Scientist: The target is a retrotransposon gag domain-containing protein from Araneoidea spiders, possibly just one domain of it. The binder is an 86-residue minibinder.

Target sequence: MEIFNPPGVMNFSSGNVAESWKRWLQKFNNFLILSEKYRKPDATKIAMLLNFLGDEGVSIYKTFKFQENSETFPSVITKFEEYCILCKNVVFERFKFFSCSQQEGQSVDVYLTQLKTLAASCEFGDQEESLIRDRVVLGVHNRTL

Starting binder sequence: SELLKVFEIRLVNLVRLIGELAPDASEEDVEEAIEEIRRARSYREAERKLIAFGKRFIKDPRLAEILLREEARRIKRELERLARGQ

Here is the predicted structure of the unmutated complex.
């Protein structure tokens, strides 16, 4: 009964913030259910959320803007979800793309598909096709050298 | 400011990811860069510390600088948009 495993501090500086948020939030919601706190007023649940999130979460929360009288527990959760989506690691995906070369025995078609897959997460915009073409040329060129 | 603190959280995340990519970056190198970014007093200072770390440990330093500068500026813009409620 009194044995609850509250969630640990959420690490917003981790590698995959969106995945970490989902796992952390599941633990927090389970804690609310097991501790019978899910019925508490939203202000209380928000205070509990911030207390368990830790200092990074509090700093992030302080940047949120809410429309008049719209700060509810679900709306705070939605703001954190929106924040965590923005934490996607575009630069990391770009480093993977620029490091990708054709493997031994790999066809050009499979290599091209691999590059297109990586580029989809890179937010290259209008330059995506030209960057893919350049990588195919560089990848094949490096193999002959 | 609170926006600067959140910006620094985002840059610390990038330092940790670079550390995972770059086998030559020790845990001490990563923690030093994190501390430098957390002490930064401006967006420009935090950006400079991130770029310096990336250039040391990423294979192509020119590419590292270009991509990290662009990403830091993208993060700043997105945080400013969130702060305006957009």
């Amino acid at each position: 009964m009194e044995i609850f495993n509250p969630p640990g501090v959420m690490n917003f500086s981790s590698g995959n913030v969106a995945e970490s948020w989902k796992r952390w939030l599941q633990k927090f919601n389970n804690f609310l259910i097991l501790s019978e706190k899910y019925r508490k007023p939203d202000a209380t649940k928000i205070a509990m959320l911030l207390n368990f999130l830790g200092d990074e979460g509090v700093s992030i929360y302080k940047t949120f803007k809410f429309q008049e009288n719209s700060e509810t527990f679900p709306s705070v959760i939605t703001k954190f979800e929106e924040y965590c989506i923005l934490c996607k690691n575009v630069v990391f995906e770009r480093f993977k793309f620029f490091s990708c070369s054709q493997q031994e025995g790999q066809s050009v078609d499979v290599y091209l598909t691999q590059l297109k897959t990586l580029a989809a997460s890179c937010e290259f915009g209008d330059q995506e096709e030209s960057l893919i073409r350049d990588r195919v040329v560089l990848g094949v060129h490096n193999r002959t050298l | 400011s609170e926006l600067l603190k959140v910006f620094e959280i985002r840059l610390v995340n990038l330092v940790r990811l670079i550390g995972e990519l770059a086998p030559d970056a020790s845990e001490e190198d990563v923690e030093e860069a994190i501390e430098e970014i957390r002490r930064a007093r401006s967006y420009r200072e935090a950006e400079r510390k991130l770029i310096a770390f990336g250039k040391r440990f990423i294979k192509d330093p020119r590419l590292a600088e270009i991509l990290l500068r662009e990403e830091a500026r993208r993060i700043k813009r997105e945080l400013e948009r969130l702060a305006r409620g957009q």

What does the site look like?

Colleague: It is mostly helical, with some flanking loops. The binder's first helix runs past the target's Phe12, Ser13, Glu56, Ile60 and Tyr83, while its fourth helix meets the target's Leu86, Val91, Phe95 and Phe98. All the structures and binding changes here are computed predictions, with nothing measured in a lab.

Scientist: With the starting binder as our working design, what does R10M+R16K do?

Colleague: It gives a large predicted loss. Binder Arg10 lies against the target's Tyr83 and Cys87 and hydrogen bonds to the Leu86 backbone, while binder Arg16 only grazes target Ser13. After the changes, the binder cannot be placed reliably. Methionine's side chain cannot donate that hydrogen bond, a plausible cause, though neither change is tested alone.

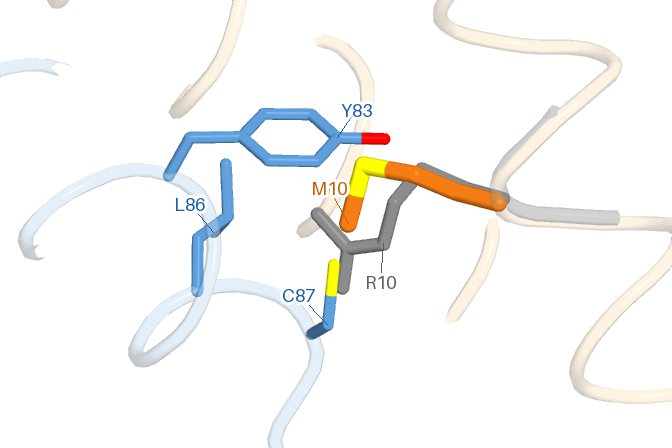
R10M near target Tyr83, Leu86 and Cys87, with the old side chain gray, the new one orange and target residues blue. These views use one predicted model apiece and draw its polar contacts as dashes; the discussion ignores those that don't recur across predictions.

Scientist: What about I9R+N13R, both in the first helix?

Colleague: That is computed to be strongly unfavorable. Binder Ile9 nestles among the target's Phe12, Glu56 and Ile60, and binder Asn13 hydrogen bonds to the backbone of target Ser13 and Ser14. With two arginines, no dependable arrangement emerges. Long, charged side chains may fit poorly in one or both places.

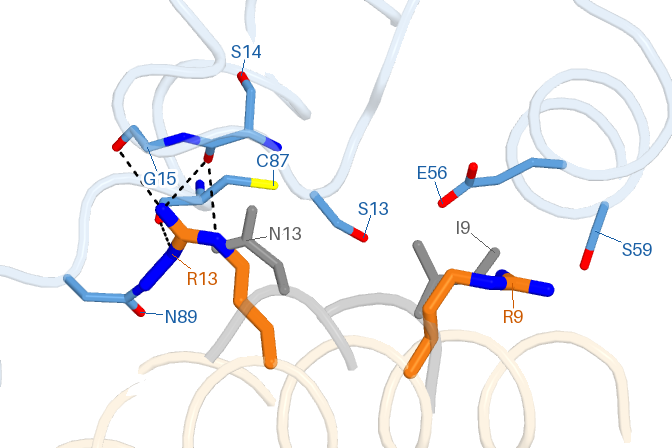
I9R+N13R near target Ser13, Ser14, Glu56 and Asn89.

Scientist: And E78D, in the fourth helix?

Colleague: It scores about level with the working design and is not kept. Glutamate and the shorter aspartate both just brush target Leu86, so the interface hardly changes.

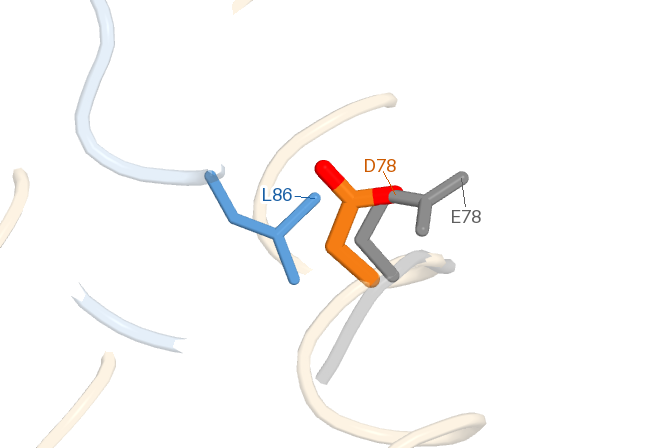
E78D beside target Leu86.

Scientist: How does I9K fare on its own?

Colleague: It is predicted to destabilize the complex greatly, leaving the binder's position uncertain. Target Glu56 might look like a partner for lysine, but Ile9 also touches the target's Phe12 and Ile60. I infer that this spot prefers a hydrophobic side chain to a charge.

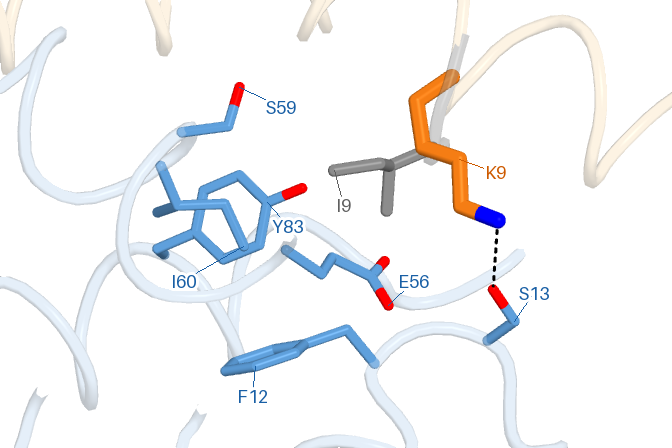
I9K near target Phe12, Glu56 and Ile60.

Scientist: What happens with R74Y?

Colleague: There is a predicted loss. Arg74, in the binder's fourth helix, skims the target's Lys88, Val90 and Glu123, whereas tyrosine finds no lasting partner. Binder Leu17 trades target Asn89 for Phe92, and contacts with target Ser13 and Arg94 disappear. The positive charge near Glu123 may help, although that contact is faint.

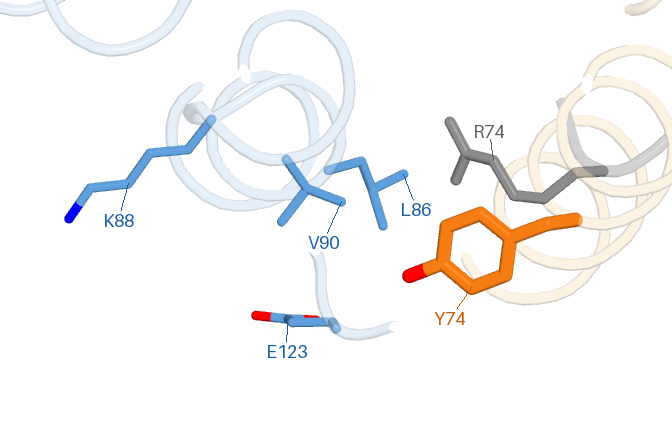
R74Y near target Lys88, Val90 and Glu123.

Scientist: What do you get for E2V+V12H?

Colleague: It scores below the working design. At the start of the first helix, Val2 keeps the glutamate's contact with target Lys62 and adds Ser59, but gives up a complementary charge. His12 makes less contact with target Ser13 than valine does, and binder Leu82 leaves target Leu86. Either change could be responsible.

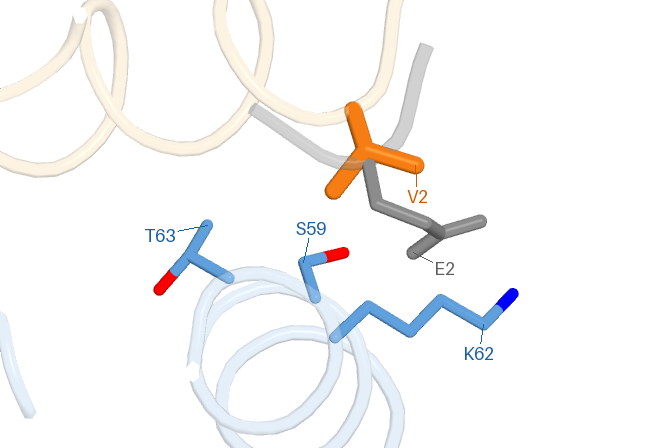
E2V near target Ser59, Lys62 and Thr63.

Scientist: And E2D+I58V?

Colleague: The prediction is essentially unchanged, so the working design stays. Asp2 keeps a negative charge beside target Lys62, and Val58, in a binder loop, touches target Phe95 as isoleucine does. Binder Leu17 also picks up target Phe92. Both changes preserve the local chemistry, which fits the flat result.

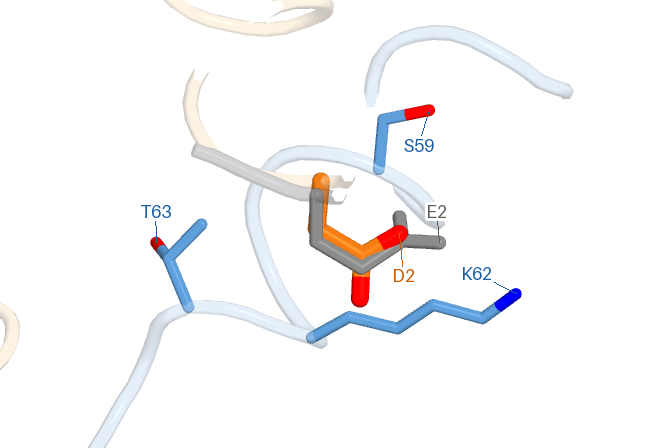
E2D near target Ser59, Lys62 and Thr63.

Scientist: Where does I9M+L79R land?

Colleague: It is computed to be unfavorable. Met9 has the same target neighbors as isoleucine, and Arg79, in the fourth helix, makes fuller contact with target Tyr83 than leucine does. Binder Glu2 gains a hydrogen bond to target Ser59, yet binder Val12, Leu14 and Leu82 lose contacts. Those losses may outweigh the gains, but I cannot assign them to one change.

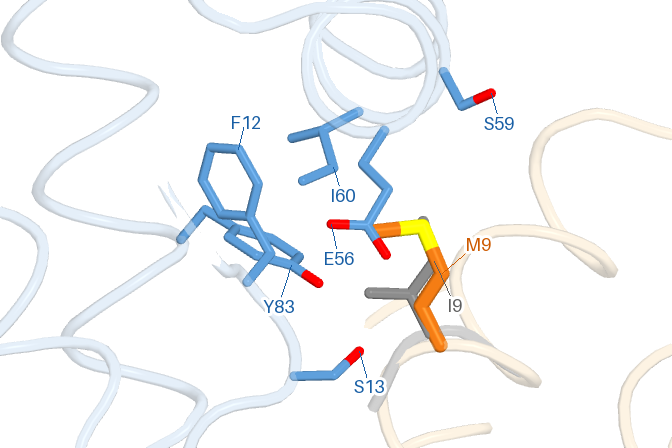
I9M near target Phe12, Glu56 and Ile60.

Scientist: What about L17G+I58L?

Colleague: That brings a large predicted gain and becomes the working design. Leu17, in the first helix, rests on the target's Gly15 and Asn89, whereas glycine only grazes target Phe92. Leu58 keeps the contact with target Phe95. Binder Asn13 now hydrogen bonds to Asn89, and binder Leu14 and Ile18 meet Phe92, though contacts with target Ile60, Val91 and Phe98 are lost.

Glycine usually costs a helix some stability, but removing the side chain here may let its neighbors settle against the target. That is an inference, and I58L could contribute too.

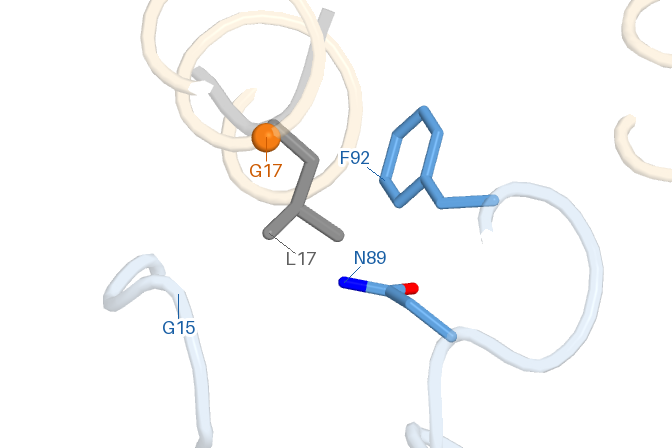
L17G near target Gly15, Asn89 and Phe92.

Scientist: From that design, what does V6A+L63I do?

Colleague: It scores far below it. Val6, in the first helix, fits against the target's Ser59, Ile60 and Tyr83, while alanine scarcely reaches Thr63 and Tyr83. In the fourth helix, Ile63 keeps leucine's contacts with target Phe95 and Phe98 but loses Ser99. Both positions seem to fill their space less well, and the effects cannot be separated.

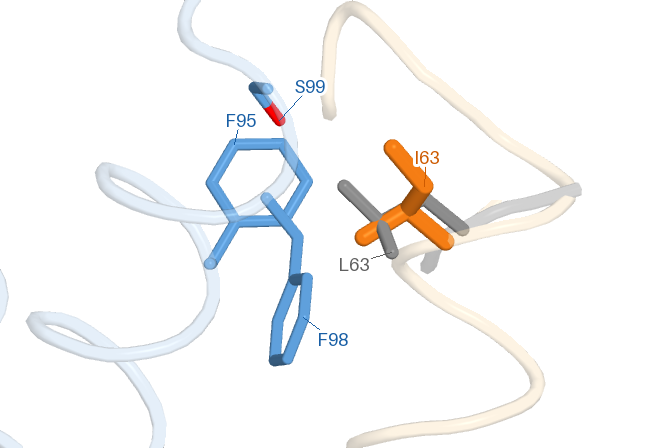
L63I near target Phe95, Phe98 and Ser99.

Scientist: And I9A alone?

Colleague: The predicted loss is large. In the working design Ile9 touches the target's Phe12 and Glu56, and alanine holds on to neither. Binder Asn13 also loses its hydrogen bond to the target's Ser14 backbone, and new contacts from binder Glu2 and Leu79 do not compensate. Position 9 appears to need bulk as well as hydrophobicity.

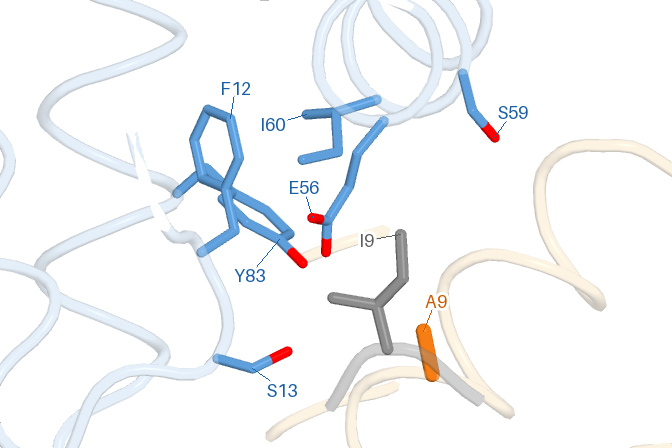
I9A near target Phe12, Glu56 and Ile60.

Scientist: How about I9V+R38Y?

Colleague: The pair is predicted to destabilize the complex substantially. Val9 still touches the target's Phe12 and Glu56, and Tyr38, in the second helix, hydrogen bonds to Glu56, which arginine only brushes in the working design. These contacts do not explain the result. The smaller side chain at 9 or the missing charge at 38 might matter.

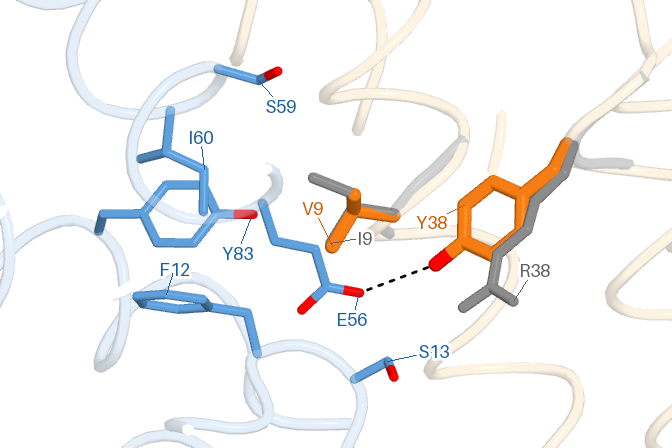
I9V+R38Y near target Phe12, Glu56 and Ile60.

Scientist: What does N13Q do?

Colleague: It is computed to be favorable, and it is carried forward. Asn13 touches target Ser13 and hydrogen bonds to Asn89 and the Ser14 backbone. Glutamine stays in touch with all three and adds a hydrogen bond to the target's Cys87 backbone. Its extra methylene probably lets the amide bridge the two stretches of target better. Binder Ile9 also regains target Ile60 and forms a backbone hydrogen bond to Ser13, while binder Arg38 makes a salt bridge with target Glu56.

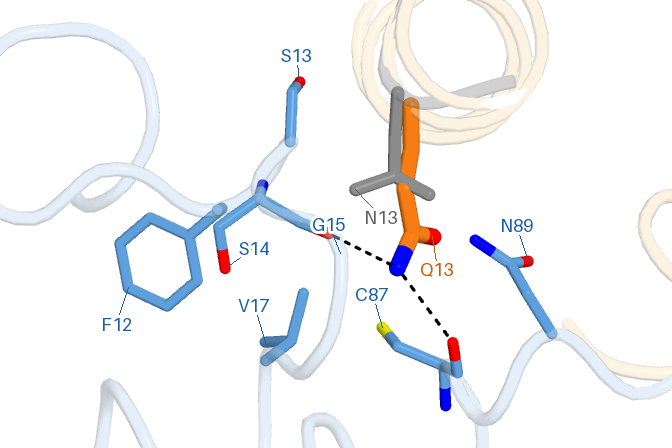
N13Q near target Ser13, Ser14, Cys87 and Asn89.

Scientist: And L63A+A64S, in the fourth helix?

Colleague: This design scores below the one we now carry. Leu63 covers the target's Phe95, Phe98 and Ser99, but alanine keeps no consistent contact. Position 64 only skims Phe95 either way, and binder Asp60 comes away from that ring. Uncovering the aromatic patch is the likely cost, though serine may add to it.

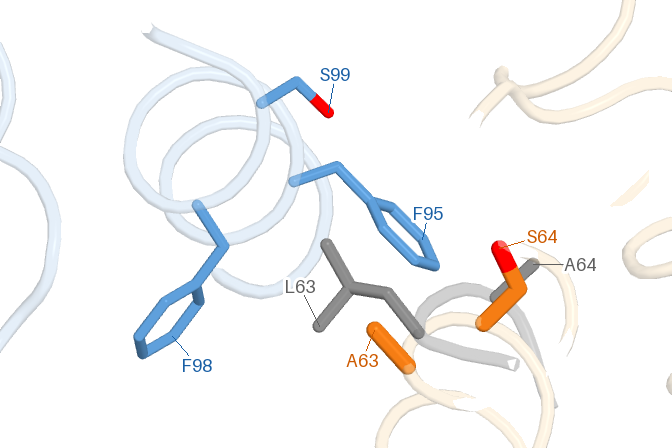
L63A+A64S near target Phe95, Phe98 and Ser99.

Scientist: What comes of E2D+E78Q?

Colleague: It is predicted to stabilize the complex, so both changes join the working design. Asp2 sits against target Lys62 and Gln78 against target Leu86, just as the glutamates do, so the contacts offer no explanation. A neutral amide may suit the neighboring leucine better than a charge. E2D's earlier appearance in a neutral pair hints at E78Q, but does not isolate it.

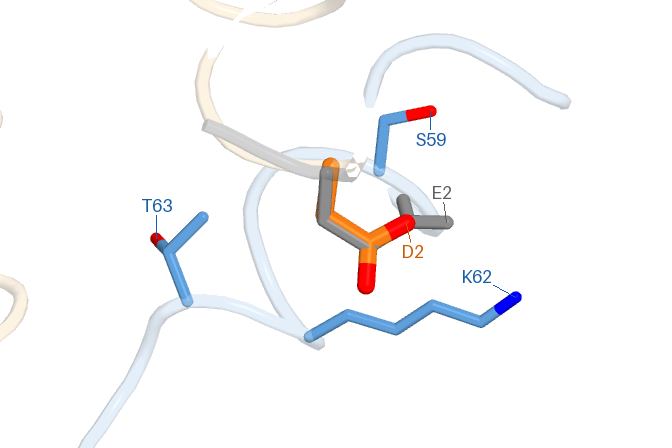
E2D near target Ser59, Lys62 and Thr63.

Scientist: What about L21E+L67F?

Colleague: That is computed to be very unfavorable. Leu21, in the first helix, touches target Phe95, whereas glutamate meets Phe92 and forms a salt bridge with target Lys96. Phe67, in the fourth helix, keeps leucine's contacts with the target's Arg94, Phe95 and Phe98 and adds Val91. Binder Gln13 loses its hydrogen bond to target Asn89, and binder Leu14 leaves that residue too. A charge beside the aromatic rings, or the bulkier Phe67, may disturb the fit despite the added contacts.

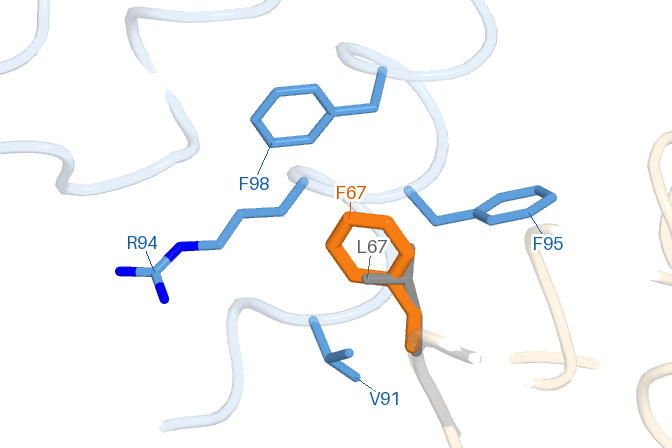
L67F near target Val91, Arg94, Phe95 and Phe98.

Scientist: And L21V+L63A?

Colleague: It shows a large predicted loss. Val21 no longer reaches target Phe95, and Ala63 retains only Phe98 from leucine's contacts. Binder Gln13 again loses its hydrogen bond to target Asn89, and binder Leu14 loses both Asn89 and Phe92. Shrinking the two leucines together probably leaves Phe95 poorly covered.

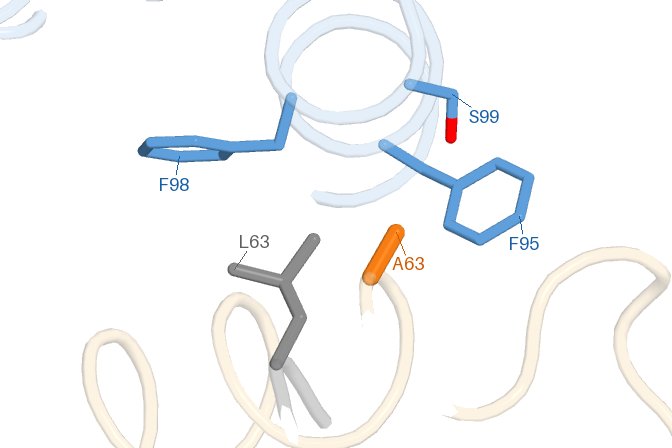
L63A near target Phe95, Phe98 and Ser99.

Scientist: Which design is best overall?

Colleague: The one carrying E2D+N13Q+L17G+I58L+E78Q. It scores far above the start, and its interface is predicted with confidence.

Final binder sequence: SDLLKVFEIRLVQLVRGIGELAPDASEEDVEEAIEEIRRARSYREAERKLIAFGKRFLKDPRLAEILLREEARRIKRQLERLARGQ

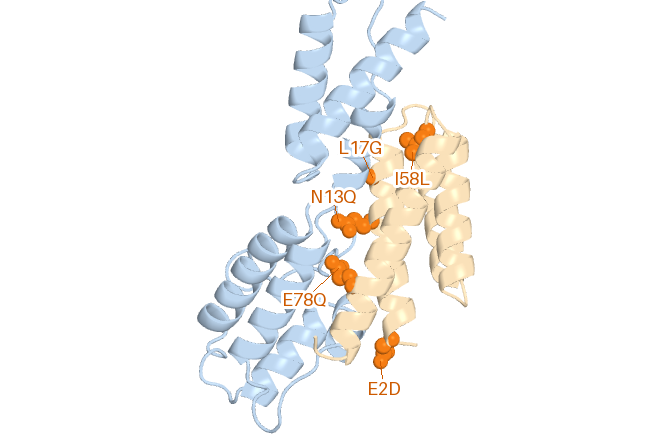
The whole final complex, with the target pale blue, the binder pale orange and side chains that differ from the start as orange spheres.

Scientist: So what does this target want from a binder?

Colleague: The predictions favor two hydrophobic patches with hydrogen bonds between them. In one, binder Val6 and Ile9 fill the space by the target's Phe12, Ile60 and Tyr83. In the other, binder leucines at 21, 58, 63 and 67 surround target Phe95, with binder Leu14 and Ile18 against target Phe92. Between them, binder Gln13 links the target's Ser14, Cys87 and Asn89, and binder Arg10 bonds to the target's Leu86 backbone.

They also favor glycine at binder position 17 together with Leu58, and Asp2 near target Lys62 together with a neutral Gln78. The best design keeps its arginines at 38, by target Glu56, and at 74.

Avoid lysine or alanine at binder position 9, where no replacement tried appears in an improved design. Paired changes also argue against shrinking 6, 21 or 63, or putting a charge at 21. An added salt bridge or hydrogen bond does not guarantee a predicted gain, so judge it by what happens to the packing around it.